# Substitutions in a Minibinder Against Endoribonuclease YbeY

The target is endoribonuclease YbeY.

Target sequence: MIESLVEDEGWFEALPGLEGLVGDCLSAAASAEPALDREIALLFCDDAAIMELNSRFRGKDRPTNVLSFPSGQEKGFLGDIAIARETCLAEAADKNIPLRDHAAHLIIHGMLHLIGYDHETEGEAAVMERREAEILRAMGIAHPYGGE

Starting binder sequence: MSKKKQIFEFTIRRGGDVSRFESPSPLLLFAIELRWLRATEDETDVSFTIRQINGLGQVVFEVVRRR

Structure prediction before any mutation:
């Protein structure tokens, strides 16, 4: 189960059908990674809000596209994900891809972080990126990493 | 207690009024704070607190915002 919180009204204008997309992301991700079949909270916000979250809970003062907060619990609530609209829009435009596809990628990226995927090394990044691509492909979203 | 049940607590104080909310999700409480910040834009003597309480009942994190 995933709870979506939209605290930036611009998300509704930028991405009609956002809530349906969130459901699709969870369904596809949990099919690939059963550990994701748990409670997740997902916050759709702006850059200012995510920067404040980063500052208050991580001690950093800069915007980012997505933040994940694992709960550390063995059962029940898995954790939180926050996604910033302006950065997500800018990245999608820079990559010349639909916002829907980029948002789905960031949601899945945040979910994989909640279950322990990381990208600190090149090997870890390759594993995580491959997993993200597999889940997105199951959703009909191709070429998430410029596959280029 | 050793069930590893950490919780977050949001408190808003408006004049003499106090409201409290609890959740395992800090982002839900942050979203609630954002809504209250908008709702109290023109008010003074308002404060908001988010606390993290670990499975032993100890406060391990606290952030306060005052208007």
């Amino acid at each position: 189960m995933i709870e979506s919180l939209v605290e930036d009204e611009g998300w509704f204008e930028a991405l009609p059908g956002l809530e349906g997309l969130v459901g699709d992301c969870l369904s596809a991700a949990a099919s690939a990674e059963p550990a994701l079949d748990r409670e997740i909270a997902l916050l759709f916000c702006d850059d200012a809000a995510i920067m404040e979250l980063n500052s208050r809970f991580r001690g950093k003062d800069r915007p980012t596209n997505v933040l994940s907060f694992p709960s550390g619990q063995e059962k029940g609530f898995l954790g939180d994900i926050a996604i910033a609209r302006e950065t997500c829009l800018a990245e999608a435009a820079d990559k010349n891809i639909p916002l829907r596809d980029h948002a789905a990628h960031l949601i899945i990226h945040g979910m994989l972080h909640l279950i322990g995927y990381d990208h600190e090394t090149e090997g870890e990044a390759a594993v995580m990126e491959r997993r993200e691509a597999e889940i997105l492909r199951a959703m009909g979203i191709a070429h998430p990493y410029g596959g280029e | 207690m050793s069930k590893k049940k950490q919780i977050f607590e949001f408190t808003i104080r408006r004049g003499g009024d106090v409201s409290r909310f609890e959740s395992p999700s800090p982002l839900l409480l942050f979203a609630i704070e954002l809504r209250w910040l908008r709702a109290t834009e023109d008010e003074t003597d308002v404060s908001f607190t988010i606390r993290q309480i670990n499975g032993l009942g100890q406060v391990v994190f606290e952030v306060v915002r005052r208007r």

All structures and binding effects described here are predicted by computation, not measured in a laboratory.

## Round 1: P24E and V63T

Together, P24E and V63T are expected to help greatly. In a binder loop, Glu24 keeps proline's contact with target Phe77 and adds a hydrogen bond to target Gln73. On the binder's fourth strand, Thr63 rests against target Arg56 as valine does, but also hydrogen-bonds to it through both side chain and backbone. Binder Phe30 loses contact with that arginine.

Both substitutions add polar bonds while retaining their own packing, so either could explain the gain. This variant becomes the incumbent, the design on which further substitutions are made.

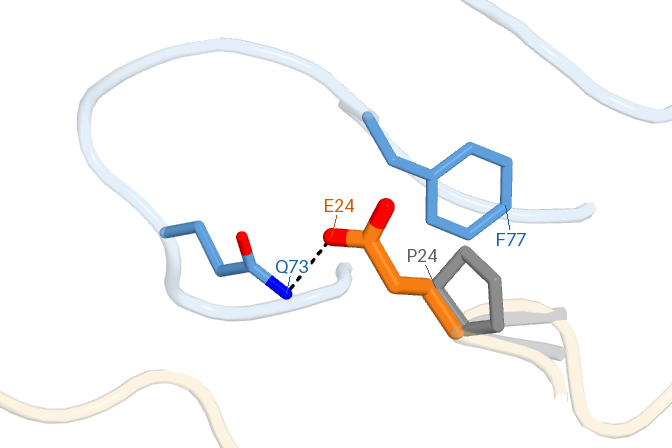
P24E beside target Gln73 and Phe77, with the old side chain gray, the new one orange and target residues blue. Dashes in these pictures mark polar contacts in a single prediction; some don't hold up in repeat predictions, and the text doesn't count them.

## Round 2: S25Y

The calculation strongly disfavors S25Y. In the incumbent, loop residue Ser25 lies against target Phe77 and hydrogen-bonds to target Asp80. The variant cannot be placed reliably on the target. Tyrosine also has a hydroxyl, but its ring probably holds that group too far out to replace serine's.

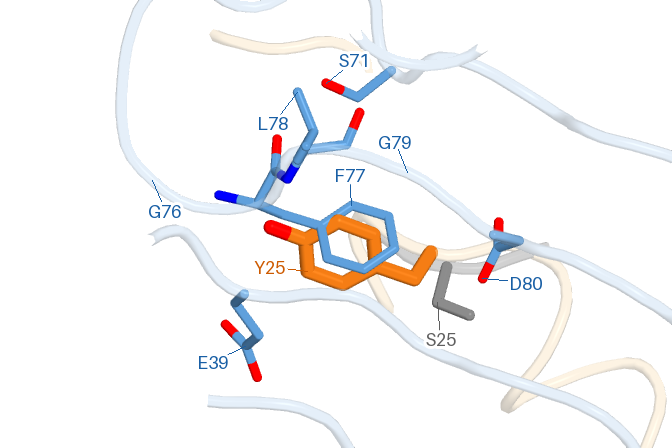
S25Y overlaid on the incumbent's pose, near target Glu39, Phe77 and Asp80.

## Round 3: E24V and F61E

Combining E24V with F61E is predicted to destabilize the complex severely. Valine cannot make binder Glu24's side-chain hydrogen bond to target Gln73, and glutamate puts a charge where binder Phe61 meets the ring of target Phe57. Either change could be costly, and no dependable structure emerges to tell them apart.

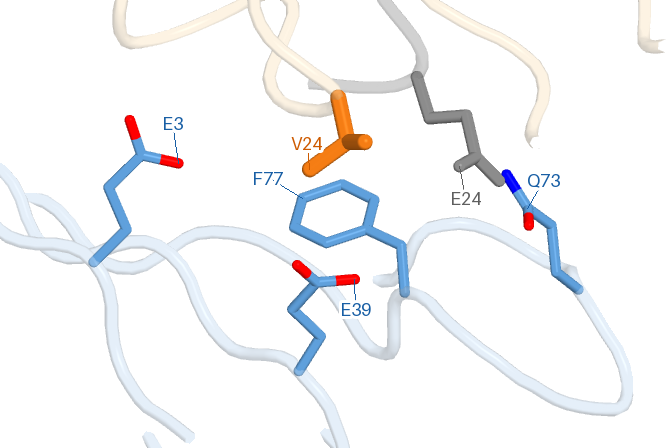
E24V with target Glu3, Glu39, Gln73 and Phe77.

## Round 4: R35K and T63V

The variant carrying R35K and T63V is far inferior by the score. The incumbent's Arg35 only grazes target Glu7, while its Thr63 hydrogen-bonds to target Arg56. Neither replacement holds a consistent target contact. Packing also shifts elsewhere: binder Leu28 gains target Glu3 and Ala41, while binder Leu27 loses target Ile81. Losing the threonine's bonds may contribute, but the pairing leaves the cause open.

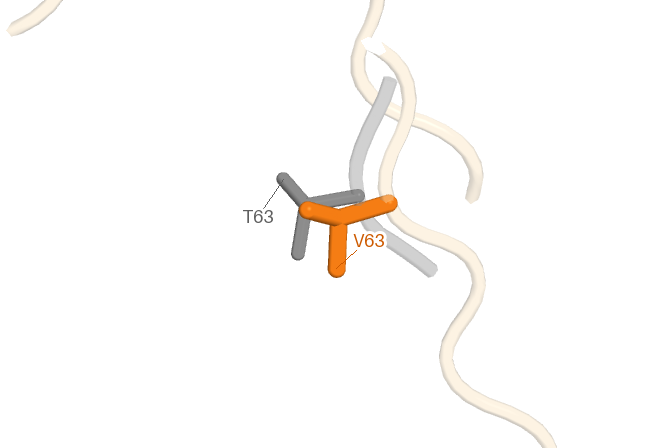
T63V, with the incumbent overlaid on the new pose and no target residue near enough to draw.

## Round 5: Q6T and E24S

Q6T with E24S is expected to hurt considerably. In the incumbent's loops, Gln6 hydrogen-bonds to the backbone of target Ser71, and Glu24 to target Gln73. Both replacements are polar but shorter, so they may fail to reach those partners. The variant's placement is too uncertain to confirm this.

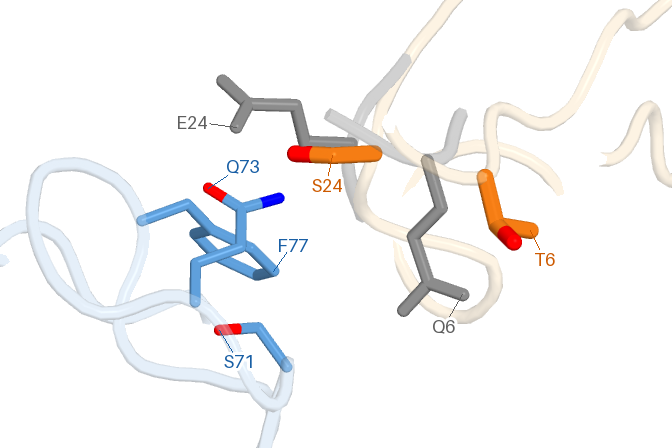
Q6T and E24S near target Ser71, Gln73 and Phe77.

## Round 6: L27K

L27K is heavily disfavored by the calculation. From the binder's helix, Leu27 nestles among target Leu43, Leu53, Phe69, Asp80, Ile81 and Ala82. The lysine variant yields no trustworthy binding arrangement. Burying a charge in this mostly nonpolar pocket probably costs more than the nearby aspartate can repay.

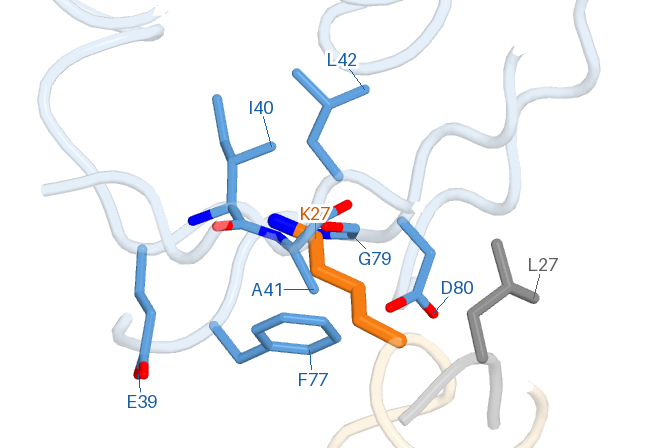
L27K superimposed on the incumbent's pose, near target Ala41, Phe77 and Asp80.

## Round 7: S25N

A large destabilization is predicted for S25N. Asparagine can donate hydrogen bonds, but the modelling gives no reliable complex in which it takes over binder Ser25's contacts with target Phe77 and Asp80. Taken with S25Y, this suggests that the position needs small size or serine's particular geometry as well as polarity.

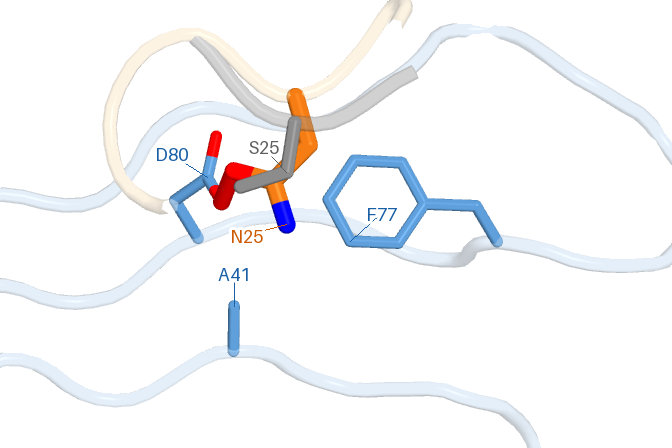
S25N beside target Ala41, Phe77 and Asp80.

## Round 8: F61Y

By the score, F61Y is far inferior to the incumbent. On the binder's fourth strand, Phe61 leans against target Phe57, whereas Tyr61 only brushes target Arg56. Binder Arg38 gains a hydrogen bond to the backbone of target Glu7, evidently too little to compensate. The added hydroxyl may make the ring a poorer fit against its nonpolar partner.

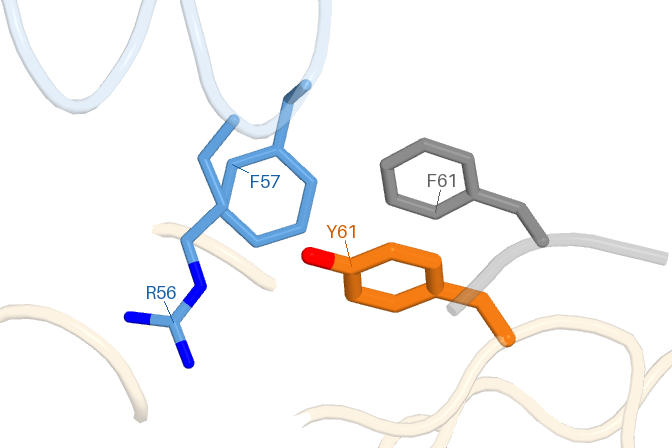
F61Y with target Arg56 and Phe57.

## Round 9: F30W and R65H

F30W and R65H together are expected to hurt badly. The binder's helical Phe30 sits against target Ala49, Glu52 and Leu53. Its strand residue Arg65 forms a salt bridge with target Glu52, despite lying near the like charge of target Arg56. The variant has no well-defined pose. Tryptophan may be too bulky, and a shorter, mostly neutral histidine would probably forfeit the salt bridge.

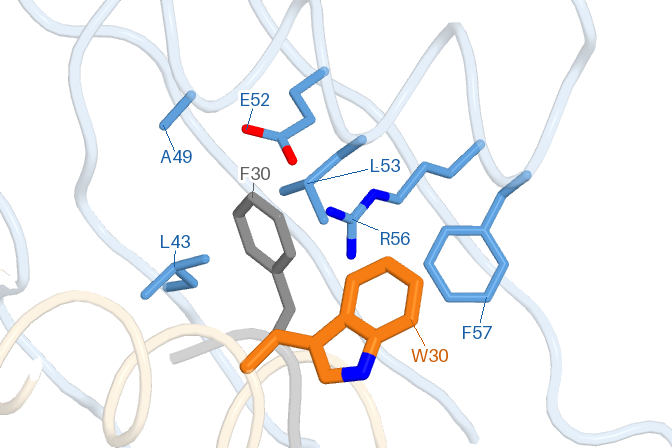
F30W among target Leu43, Ala49, Glu52, Leu53 and Arg56.

## Round 10: R35S and F61Y

The calculation disfavors R35S with F61Y by a wide margin. Binder Ser35 loses arginine's marginal contact with target Glu7. Binder Tyr61 now lies against target Arg56 and hydrogen-bonds to its backbone, while binder Phe8 picks up contact with target Phe57. As in round 8, tyrosine gives up the original aromatic pairing, and the new contacts apparently do not make up for the losses.

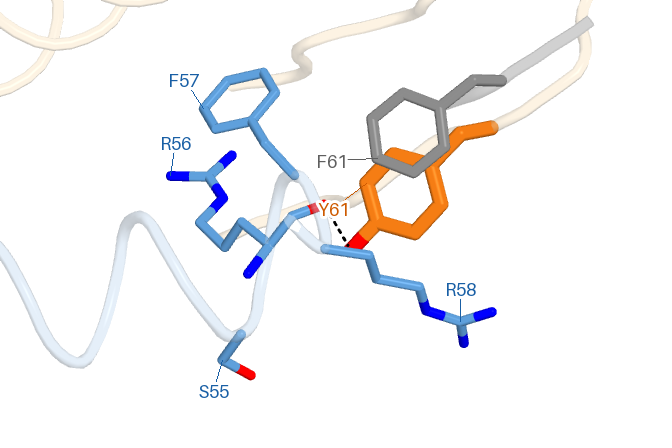
F61Y alongside target Ser55, Arg56, Phe57 and Arg58.

## Round 11: F30A and L34Y

Pairing F30A with L34Y is predicted to destabilize the complex greatly. Alanine removes the binder ring that covers target Ala49, Glu52 and Leu53. One helical turn along, tyrosine adds bulk where binder Leu34 touches target Glu7. A cavity or crowding could be responsible, but there is no credible model of the complex to check.

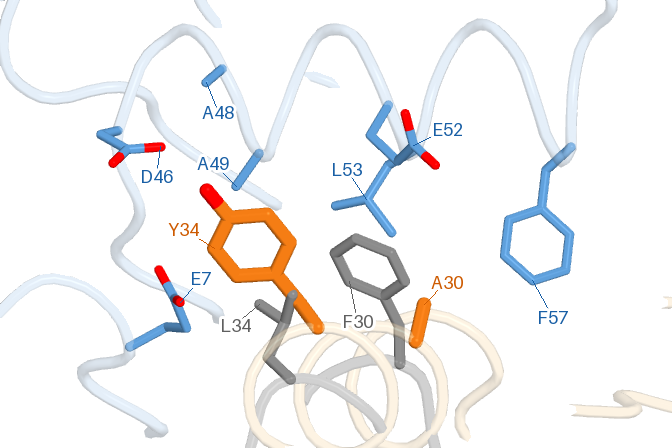
F30A and L34Y near target Glu7, Ala49, Glu52 and Leu53.

## Round 12: F30Y and V64T

F30Y with V64T is inferior by the score. Binder Tyr30 keeps phenylalanine's contacts with target Glu52 and Leu53 and hydrogen-bonds to the glutamate, but loses target Ala49. Binder position 64 scarcely reaches target Arg56 as either valine or threonine. Trading nonpolar packing for a polar bond may be unprofitable here, though an effect of V64T cannot be excluded. The round 1 design remains the incumbent.

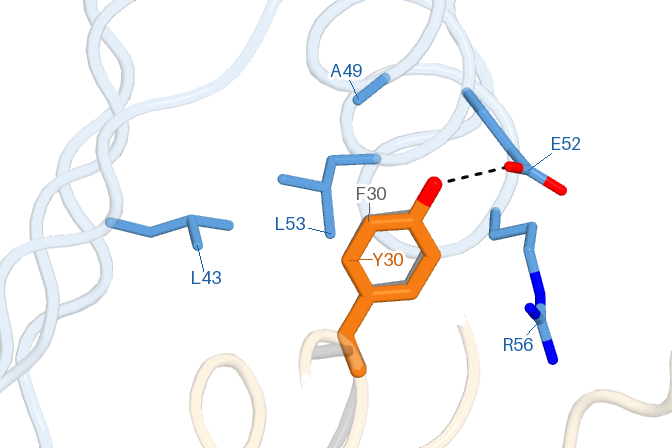
F30Y with target Ala49, Glu52, Leu53 and Arg56.

## Round 13: P26Y

P26Y is predicted to stabilize the complex. At the start of the binder's helix, Pro26 touches target Phe57 and Asp80. Tyr26 lies against target Leu53 and Phe57, hydrogen-bonds to target Arg56, and bonds through its backbone to target Asp80. Binder Phe30 gains contact with target Leu43 and Arg56, while binder Thr63 loses its backbone bond to that arginine and binder Ile50 leaves target Phe57.

Tyrosine supplies a ring, a hydroxyl and a backbone NH, all absent from proline, and these plausibly suit this mixed surface. P26Y is carried forward in the new incumbent.

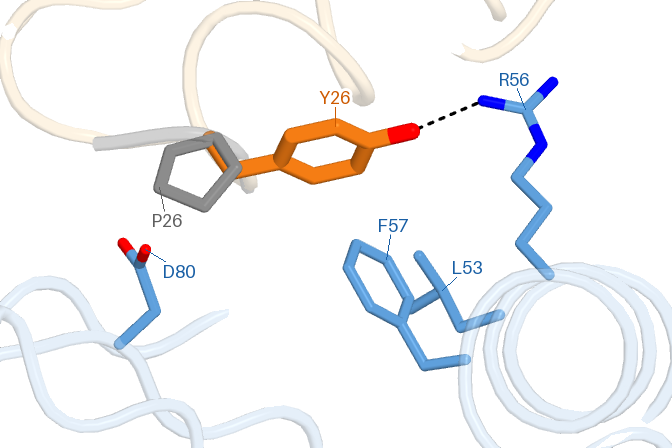
P26Y among target Leu53, Arg56, Phe57 and Asp80.

## Round 14: S25K and L28Y

The combination of S25K and L28Y is expected to hurt. Binder Lys25 stays against target Phe77 and forms salt bridges with target Glu3 and Glu39, but lacks serine's hydrogen bond to target Asp80, which now bonds to the backbone of binder Leu27. Binder Tyr28 touches target Leu5, as leucine does. The contacts look favorable overall and do not readily explain the result, though losing the serine may matter.

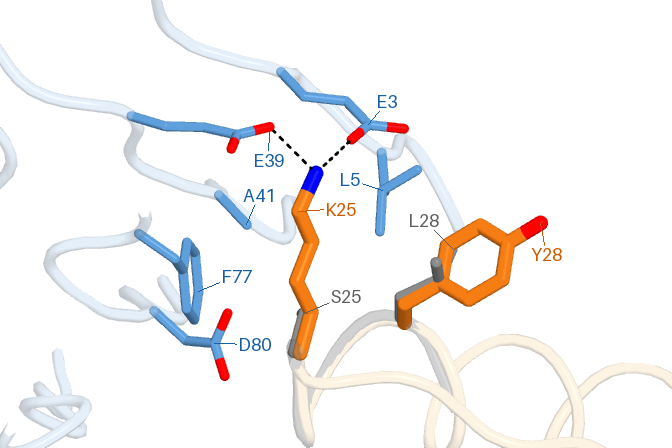
S25K and L28Y near target Glu3, Leu5, Glu39, Phe77 and Asp80.

## Round 15: L28M and F30P

L28M with F30P is strongly disfavored by the calculation. In the incumbent, Leu28 touches target Leu5, and Phe30 spans target Leu43, Ala49, Glu52, Leu53 and Arg56. Where the variant would sit is unresolved. Proline is the likelier culprit, since it removes the ring and tends to disrupt a helix from within, but its effect is not isolated.

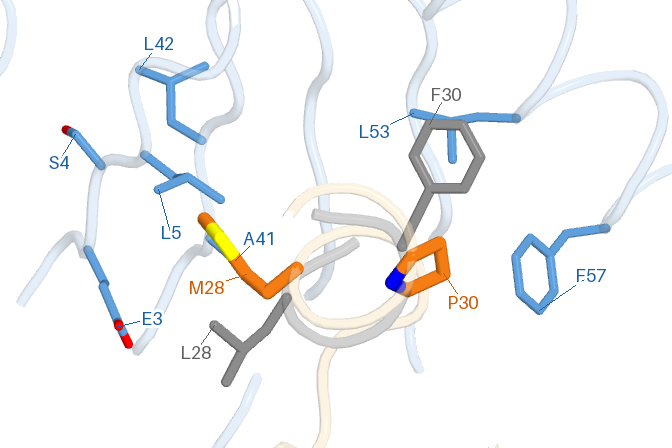
L28M and F30P with target Glu3, Leu5, Ala41, Leu53 and Phe57.

## Round 16: L27H

L27H is predicted to destabilize the complex sharply. Binder Leu27 occupies the pocket lined by target Leu43, Leu53, Phe69 and Ile81, and the histidine variant finds no convincing fit. A polar ring thus fares poorly, as lysine does, supporting the inference that this pocket wants a nonpolar side chain.

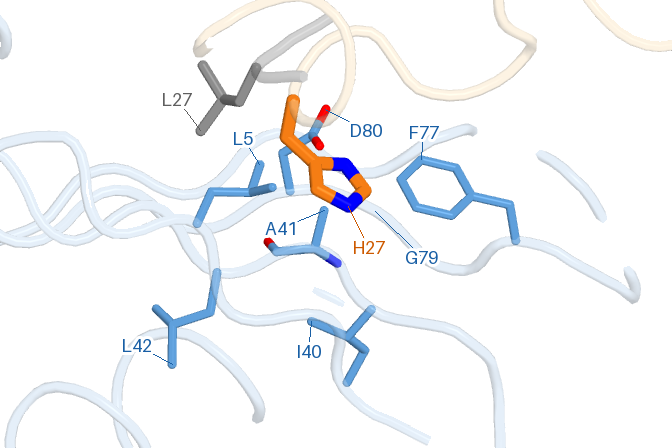
L27H overlaid on the incumbent's pose, near target Leu5, Ala41, Phe77 and Asp80.

## Round 17: L28K and T63V

With L28K and T63V, the design is superior by the score. Binder Lys28 keeps leucine's contact with target Leu5, extends along target Glu3 and Ala41, and forms salt bridges with target Glu3 and Glu39. Binder Ala31 gains contact with target Leu5, and binder Glu24 is no longer close to the like charge of target Glu39.

Lysine's hydrocarbon stem and charged tip seem suited to this nonpolar patch edged with acids. Binder Thr63 by now only rests against target Arg56, a contact valine preserves, so T63V may cost less than in round 4. Neither substitution is tested alone, and both are carried forward.

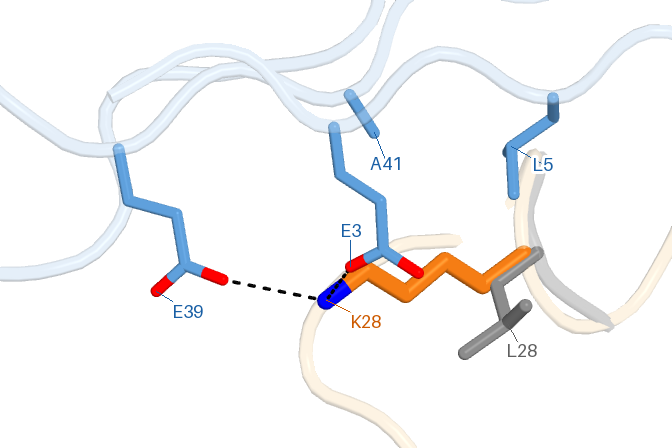
L28K beside target Glu3, Leu5, Glu39 and Ala41.

## The final design: P24E, P26Y and L28K

The round 17 variant is the best overall, far superior to the start by the score and with a confidently predicted interface. It carries P24E, P26Y and L28K, with position 63 back to valine.

Final binder sequence: MSKKKQIFEFTIRRGGDVSRFESESYLKLFAIELRWLRATEDETDVSFTIRQINGLGQVVFEVVRRR

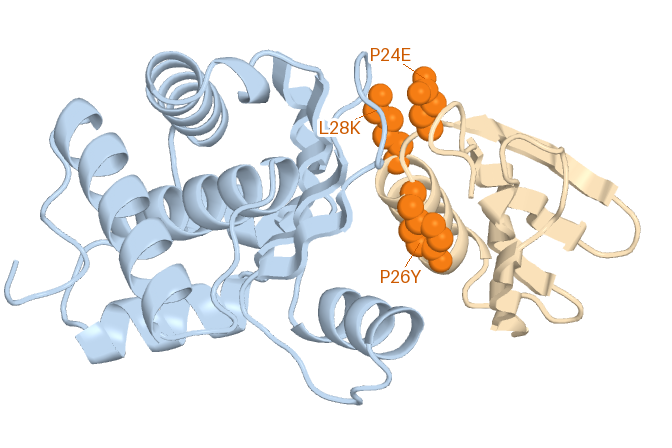
The whole final complex, with the target pale blue, the binder pale orange and the P24E, P26Y and L28K side chains as orange spheres.

## What this target wants from a binder

The predictions favor an interface built around the binder's helix. Position 27 needs a nonpolar side chain such as leucine for the pocket around target Leu43, Leu53 and Phe69. Tyrosine at 26, the only gain isolated by a single substitution, combines packing with hydrogen bonds to target Arg56 and Asp80. Phenylalanine at 30 covers the target's helix, and lysine at 28 reaches target Glu3 and Glu39, although both preferences rest on paired substitutions.

In the preceding binder loop, the calculations favor a small serine at 25 facing target Asp80 and, less certainly, glutamate at 24 reaching target Gln73. On the fourth strand, they favor phenylalanine at 61 against target Phe57, while valine or threonine can serve at 63, depending on context. The modelled interface also retains salt bridges whose individual worth is untested: binder Glu33 to target Arg56, binder Arg35 and Arg38 to target Glu7, and binder Arg65 to target Glu52.

The predictions argue against charged or polar residues at binder position 27, larger ones at 25, tyrosine at 61 and, probably, replacing Phe30. New polar bonds appear most useful when the existing packing and bonding partners are kept.